The target is a MazF toxin from Cyanophyceae: MQNYQPGSVILLKLPFSDAVTFKLRPVLLLLDTGDNDVIVARITSQITQTAFDVEIIEWQQAGLMRPSVVRLHKLNTVEKRLLERQLGTLQSNDWEKVRQHINQIWSSI

The starting design was a 73-residue minibinder: NALLDSLEAEFKALKKQGVKAYKKLISLARKAQKRIKKAPLSKKDRRRGARIYLKIALSVIQFYLNSPESLSQ

Predicted starting complex, target first:
């Protein structure tokens, strides 16, 4: 079992009930809770510049195929087993922006 | 709404305990997400539920990011 670090960009396996077996979606790992769960944030290439979005500047180096944002209001606690494959890790500047933005959101709510 | 009141009260109580509540806050995040999703909530209460979950999840993450190794002793 792979232990993922905060800042990892990972494909999340979403089960589907139709003939399509699974959909894979990129997420940013924010925390490994240590008990088979992780807390993740949604990554999307459809950029709708909200106060909760953090642009990923070095998206290629993070293993993403398109310019993307992290949506910090779209957090989920998911089972670690649903993490299919690591694409990469956020570069330090992008990760620091995420950390700072989390603190800003927390202060405002 | 009794469910949301209960979850919010539990969160506030755990938050006051500081680092000792870290694992309990993680458990609360999972519990809150599941119970809010299953409950038959009004549109207003679904927005309130989403905010409660966000507060719990962010508190766990902020706690970890601000003091993960320095408080493990």
């Amino acid at each position: 079992m792979q232990n993922y670090q905060p800042g990892s960009v990972i494909l999340l396996k979403l089960p589907f009930s139709d003939a399509v077996t699974f959909k894979l979606r990129p997420v940013l790992l924010l925390l490994d809770t240590g008990d088979n769960d992780v807390i993740v944030a949604r990554i999307t290439s459809q950029i709708t510049q909200t106060a909760f979005d953090v642009e990923i500047i070095e998206w290629q180096q993070a293993g993403l195929m398109r310019p993307s944002v992290v949506r910090l209001h779209k957090l989920n606690t998911v089972e670690k087993r649903l993490l299919e494959r690591q694409l990469g890790t956020l570069q330090s500047n992008d990760w620091e922006k995420v950390r700072q933005h989390i603190n800003q959101i927390w202060s405002s709510i | 709404n009794a469910l949301l009141d209960s979850l919010e009260a539990e969160f506030k109580a755990l938050k006051k305990q500081g680092v000792k509540a870290y694992k309990k806050l993680i458990s609360l995040a999972r519990k809150a997400q599941k119970r809010i999703k299953k409950a038959p909530l009004s549109k207003k209460d679904r927005r309130r539920g989403a905010r409660i979950y966000l507060k719990i999840a962010l508190s766990v993450i902020q706690f970890y990011l601000n003091s993960p190794e320095s408080l493990s002793q």

The target site combined a strand surface, including Leu30, Leu31, Ile39, Leu75 and Thr77, with a helix carrying Ile102, Asn103 and Trp106. The binder's third helix lay across both, while its second reached target Thr33, Asp37 and Thr77. All structures and binding outcomes here were computed, not measured.

## Mutant 1: positions 33 and 61

Changing binder Gln33 to Phe and Ile61 to Glu was computed to be strongly unfavorable. No reliable pose emerged. Ile61 had nestled against target Leu30, Ile39 and Ile102, where a charge would probably be costly, and Phe could not reproduce Gln33's hydrogen bond to the target Thr77 backbone. Either replacement could have been responsible.

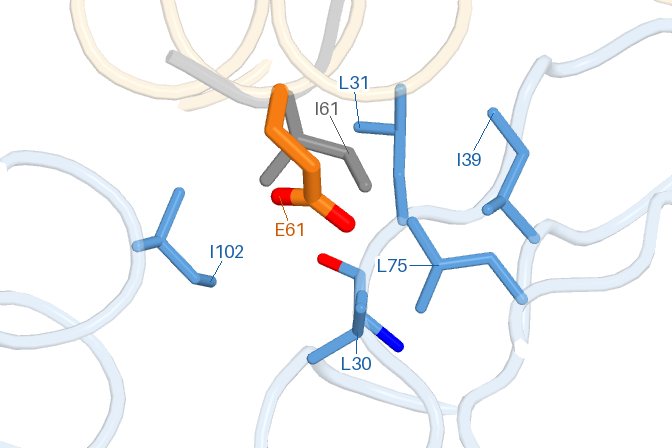
Ile61 to Glu overlaid on the earlier pose, with the old side chain gray, the new orange, and target Leu30, Leu31, Ile39, Leu75 and Ile102 blue. In every panel, a dashed line is a polar contact in that particular model; some don't hold up in repeat predictions, and the text doesn't count them.

## Mutant 2: position 59

Ser59 to Thr, in the third helix, made the design more likely to bind, by the model, and gave a new running best. Thr kept serine's contact with target Trp106 and added a hydrogen bond to it, perhaps because the methyl group oriented the hydroxyl. Binder Arg30 also gained a salt bridge to target Asp35.

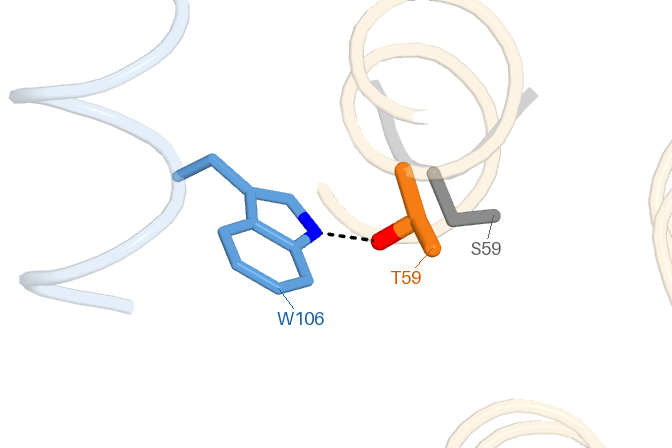
Ser59 to Thr beside target Trp106.

## Mutant 3: positions 54 and 61

Leu54 to Phe with Ile61 to Val was computed to be favorable, and both were carried forward. Phe retained target His73 and Leu75 as neighbors and also reached Phe52 and Ile105, while Val kept isoleucine's partners. Broader hydrophobic coverage by the ring is a plausible explanation, but neither replacement was tested alone.

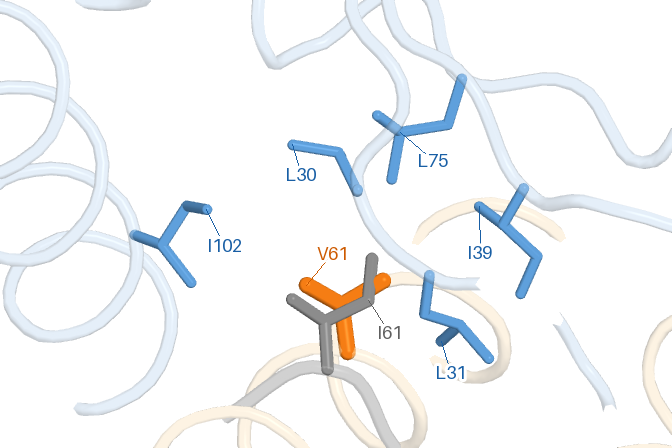
Ile61 to Val among target Leu30, Leu31, Ile39, Leu75 and Ile102.

## Mutant 4: positions 62 and 68

With Gln62 to Lys and Pro68 to Ser, the model rated binding less likely than for the running best. Lys preserved the hydrogen bond to target Asn103 and contact with Trp106, though binder Phe63 lost touch with that tryptophan. Position 68, in the fourth helix, had no lasting target contact either way. The cause remained unclear.

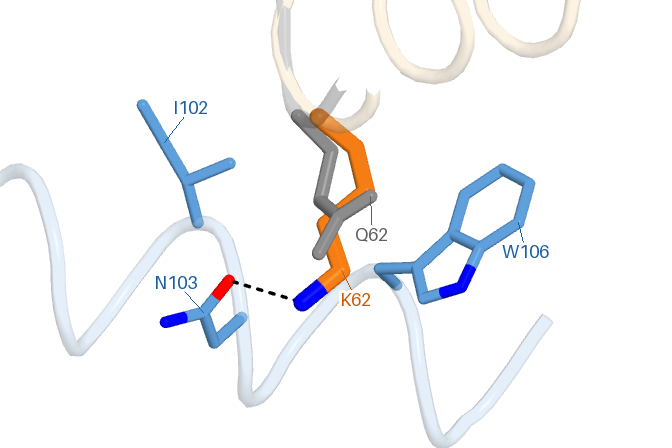
Gln62 to Lys near target Ile102, Asn103 and Trp106.

## Mutant 5: position 64

Tyr64 to Leu, late in the third helix, was computed to be unfavorable. Tyr had covered target Pro6 and Leu31, whereas Leu reached only Leu31. Aromatic rings often stack well against proline, so losing that contact probably mattered.

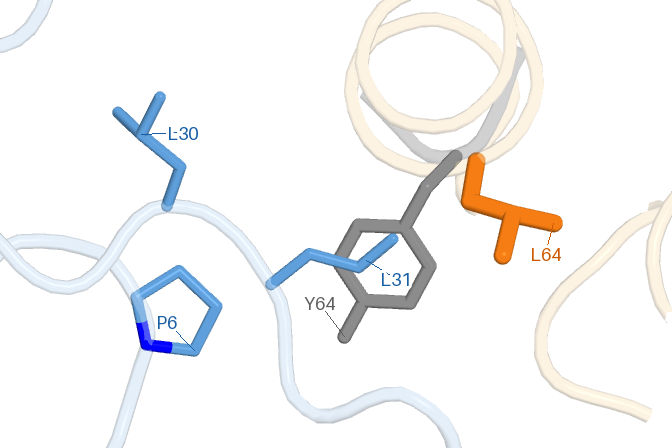
Tyr64 to Leu beside target Pro6, Leu30 and Leu31.

## Mutant 6: positions 62 and 72

Combining Gln62 to Ile with Ser72 to Lys left the design less likely to bind, by the model. Ile touched target Ile102, Asn103 and Trp106 but lacked glutamine's hydrogen bond, and binder Leu65 lost its interactions with target Trp95 and Arg99. These losses may explain the result, although Lys72, outside the interface, could have contributed.

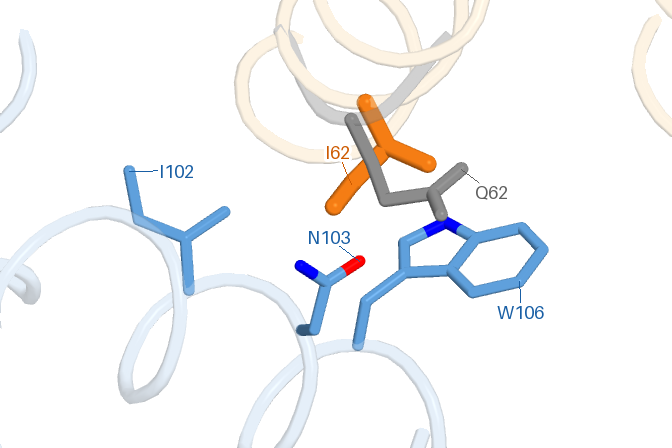
Gln62 to Ile near target Ile102, Asn103 and Trp106.

## Mutant 7: position 62

Gln62 to Tyr was computed to be about neutral, leaving the running best unchanged. Tyr gave up the hydrogen bond to target Asn103 but rested against Asn103 and Trp106, suggesting that a ring could compensate for that bond.

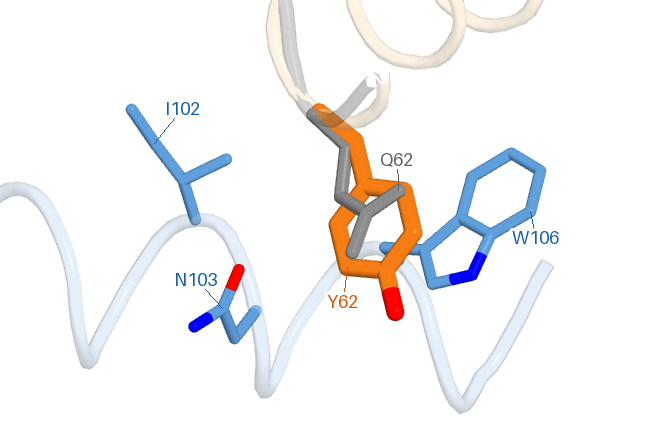
Gln62 to Tyr near target Ile102, Asn103 and Trp106.

## Mutant 8: position 73

Predicted binding hardly moved on changing Gln73 to Ser. Neither residue made sustained contact with the target from this position at the binder's C terminus.

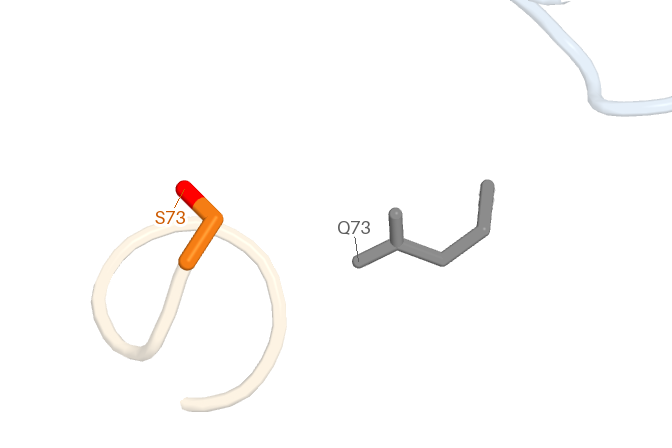
Gln73 to Ser, with the old binder overlaid on the new pose and no target residue nearby.

## Mutant 9: positions 15 and 64

Lys15 to Met plus Tyr64 to Phe was about as likely to bind as the running best, by the model, and was not kept. In the first helix, Met only grazed target Trp106, which Lys had leaned on. Phe maintained contact with target Pro6 and Leu31, suggesting the ring mattered more than the hydroxyl, unless the replacements offset each other.

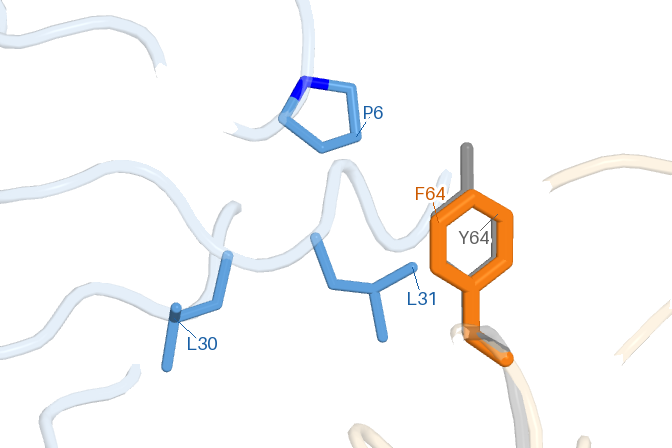
Tyr64 to Phe beside target Pro6, Leu30 and Leu31.

## Mutant 10: position 60

Val60 to Ala was computed to be favorable and joined the running best. Val had pressed against target Leu31 and Ile39, which Ala scarcely reached. However, binder Tyr22, Ile26 and Tyr53 gained packing against target Thr33, Leu31 and Thr77, respectively. Less bulk may have let the binder settle onto the strands, despite losing hydrogen bonds to target Arg99 and Asn103.

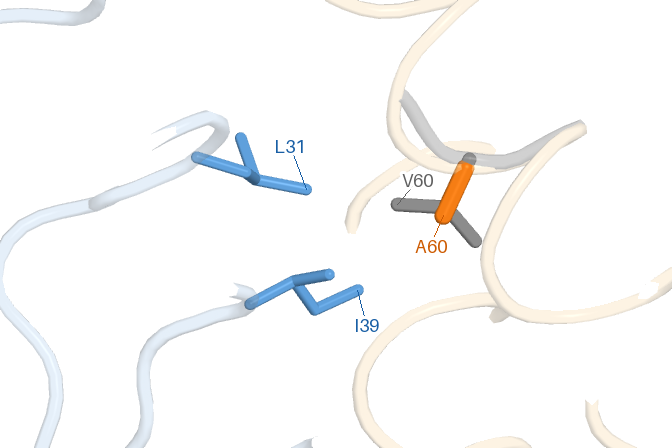
Val60 to Ala facing target Leu31 and Ile39.

## Mutant 11: position 30

Changing Arg30 to Glu, in the second helix, was roughly neutral in the model. A salt bridge to target Asp37 gave way to neighboring negative charges, while Glu touched target Thr77. The contacts did not explain this tolerance, and Arg stayed.

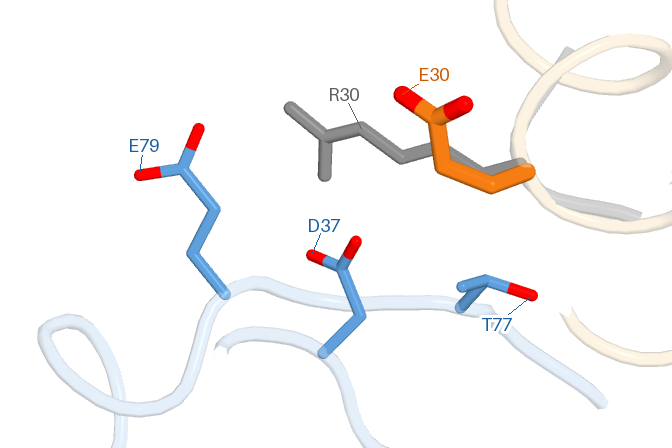
Arg30 to Glu near target Asp37, Thr77 and Glu79.

## Mutant 12: positions 30 and 57

Arg30 to Lys with Ala57 to Trp made binding far less likely, by the model. Lys paired with target Asp35 instead of Asp37. Where Ala had touched target Leu75, Trp spread across Ile39, Leu75 and Thr77, and binder Gln33 lost its hold on Thr77. Since position 30 had tolerated charge reversal, crowding by Trp seems the likelier cause, though it was not isolated.

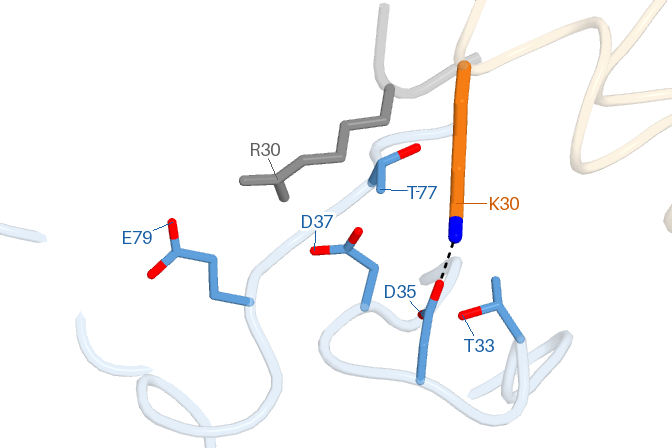
Arg30 to Lys near target Thr33, Asp35, Asp37, Thr77 and Glu79.

## Mutant 13: position 62

The computed effect of Gln62 to Glu was negligible. Similar in shape to Gln, Glu kept the hydrogen bond to target Asn103 and contact with Trp106, apparently accommodating the charge.

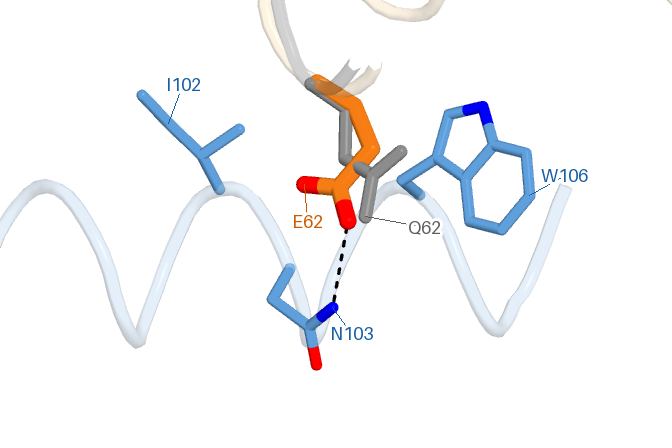
Gln62 to Glu near target Ile102, Asn103 and Trp106.

## Mutant 14: position 33

Gln33 to Ser left the modelled likelihood of binding about the same. The shorter side chain lost the hydrogen bond to the target Thr77 backbone and only brushed that residue, so this bond appeared dispensable.

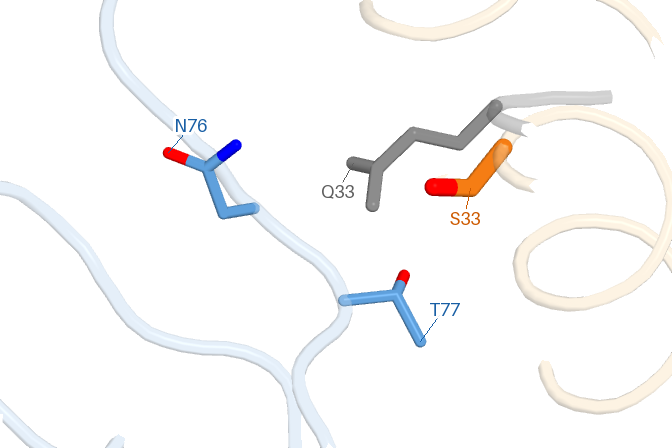
Gln33 to Ser beside target Asn76 and Thr77.

## Mutant 15: positions 22 and 57

Together, Tyr22 to Asn and Ala57 to Thr were computed to be unfavorable. Asn, in the second helix, gave up tyrosine's contact with target Thr33. Thr57 reached target Ile39 as well as Leu75, but binder Arg30, Gln33 and Tyr53 each lost some packing. The missing ring, crowding at 57, or both could account for this.

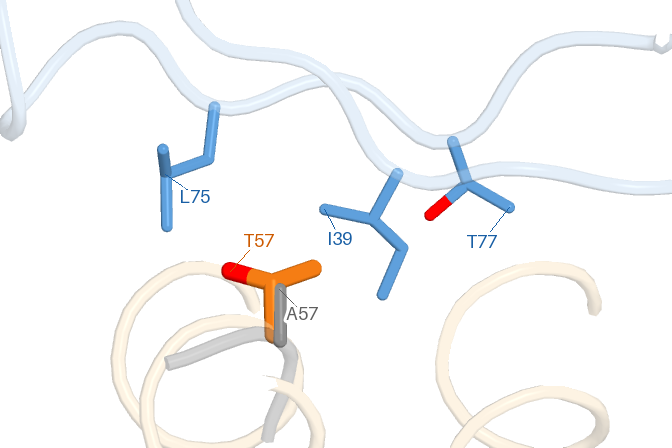
Ala57 to Thr facing target Ile39, Leu75 and Thr77.

## Mutant 16: position 54

Phe54 to His was computed to make little difference, so Phe remained. His still lay against target His73 and Leu75, and traded contact with Ile105 for a hydrogen bond to the target Leu72 backbone, possibly an even exchange.

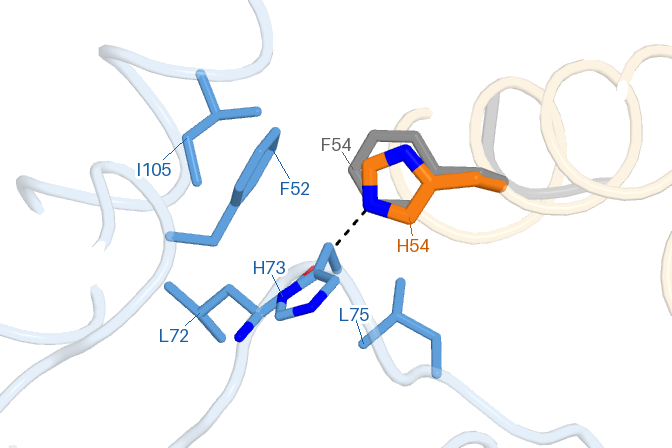
Phe54 to His among target Phe52, Leu72, His73, Leu75 and Ile105.

## Mutant 17: position 63

With Phe63 to Tyr, binding was about equally likely, by the model. Both rings met target Trp106. Binder Leu65 and Asn66 regained hydrogen bonds to target Arg99 and Asn103, without evident benefit.

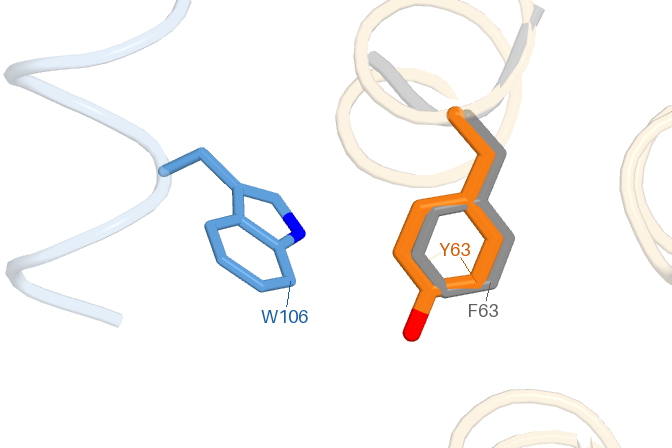
Phe63 to Tyr beside target Trp106.

## Mutant 18: position 26

Ile26 to Ala made the design more likely to bind, by the model, and was carried forward. Ala largely gave up isoleucine's contacts with target Leu31 and Thr33, but binder Arg30 now met target Thr77, and Gln33 hydrogen-bonded to target Asn76. The smaller, helix-favoring residue may have seated the second helix better.

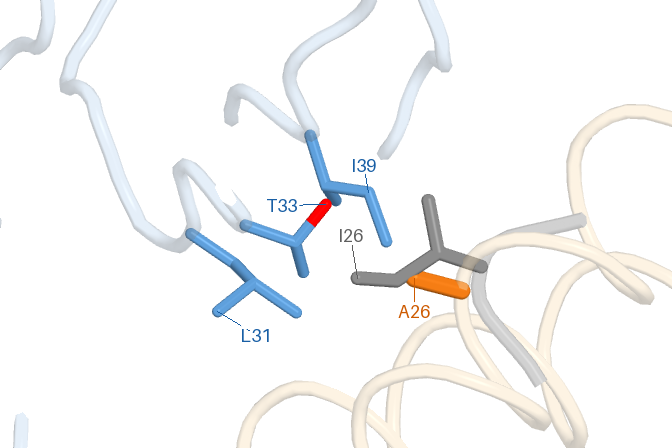
Ile26 to Ala near target Leu31, Thr33 and Ile39.

## Mutant 19: position 11

Phe11 to Asp, in the first helix, was computed to be about neutral and was not kept. Phe had touched target Trp106 in the starting design, but by now neither it nor Asp made steady contact. Binder Lys15 lost its Trp106 contact at no apparent cost.

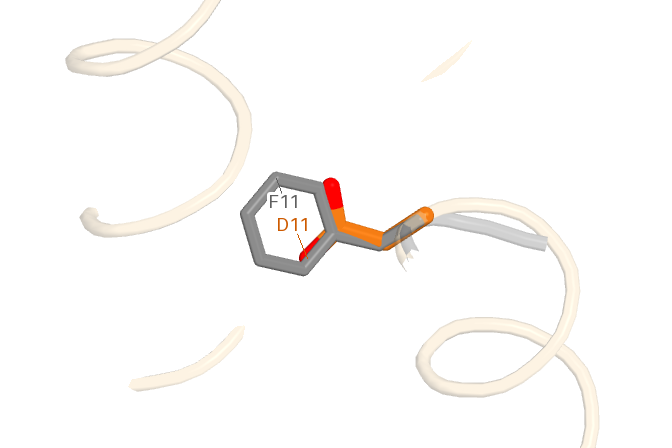
Phe11 to Asp, with no target residue close enough to draw.

## The resulting design

The overall best was mutant 18: NALLDSLEAEFKALKKQGVKAYKKLASLARKAQKRIKKAPLSKKDRRRGARIYFKIALTAVQFYLNSPESLSQ

It carried Ser59 to Thr, Leu54 to Phe, Ile61 to Val, Val60 to Ala and Ile26 to Ala, and was far more likely to bind than the start, by the model.

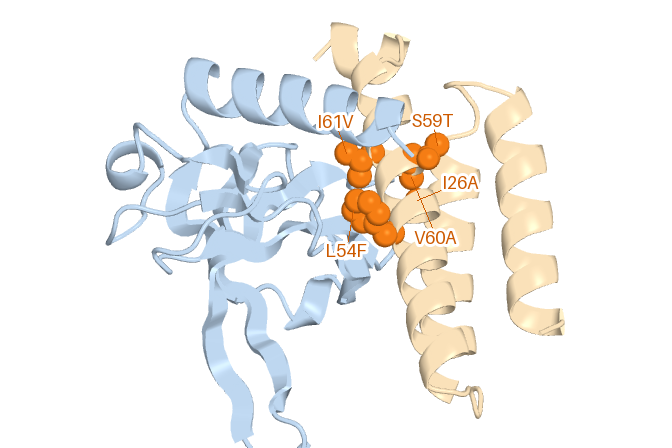
The final complex, with the target pale blue, the binder pale orange and side chains differing from the start as orange spheres.

The predictions favor a largely hydrophobic third helix bridging the target's strands and helix. Binder Tyr53, Phe54 and Leu58 gathered around target Leu75, with Tyr53 also hydrogen-bonding to Thr77, while Val61 met target Leu30 and Ile39. They favor Thr at 59 against target Trp106, an aromatic ring at 64 over target Pro6, and small Ala residues at 26 and 60. Position 54 accepted Phe or His, and 62 accepted Gln, Glu or Tyr. The polar interactions of binder Arg30 and Gln33 looked individually optional.

The clearest thing to avoid, by the model, is losing the ring at 64. Evidence from paired replacements also cautions against charge at 61, Phe at 33, bulk at 57, Asn at 22, and Lys or Ile at 62.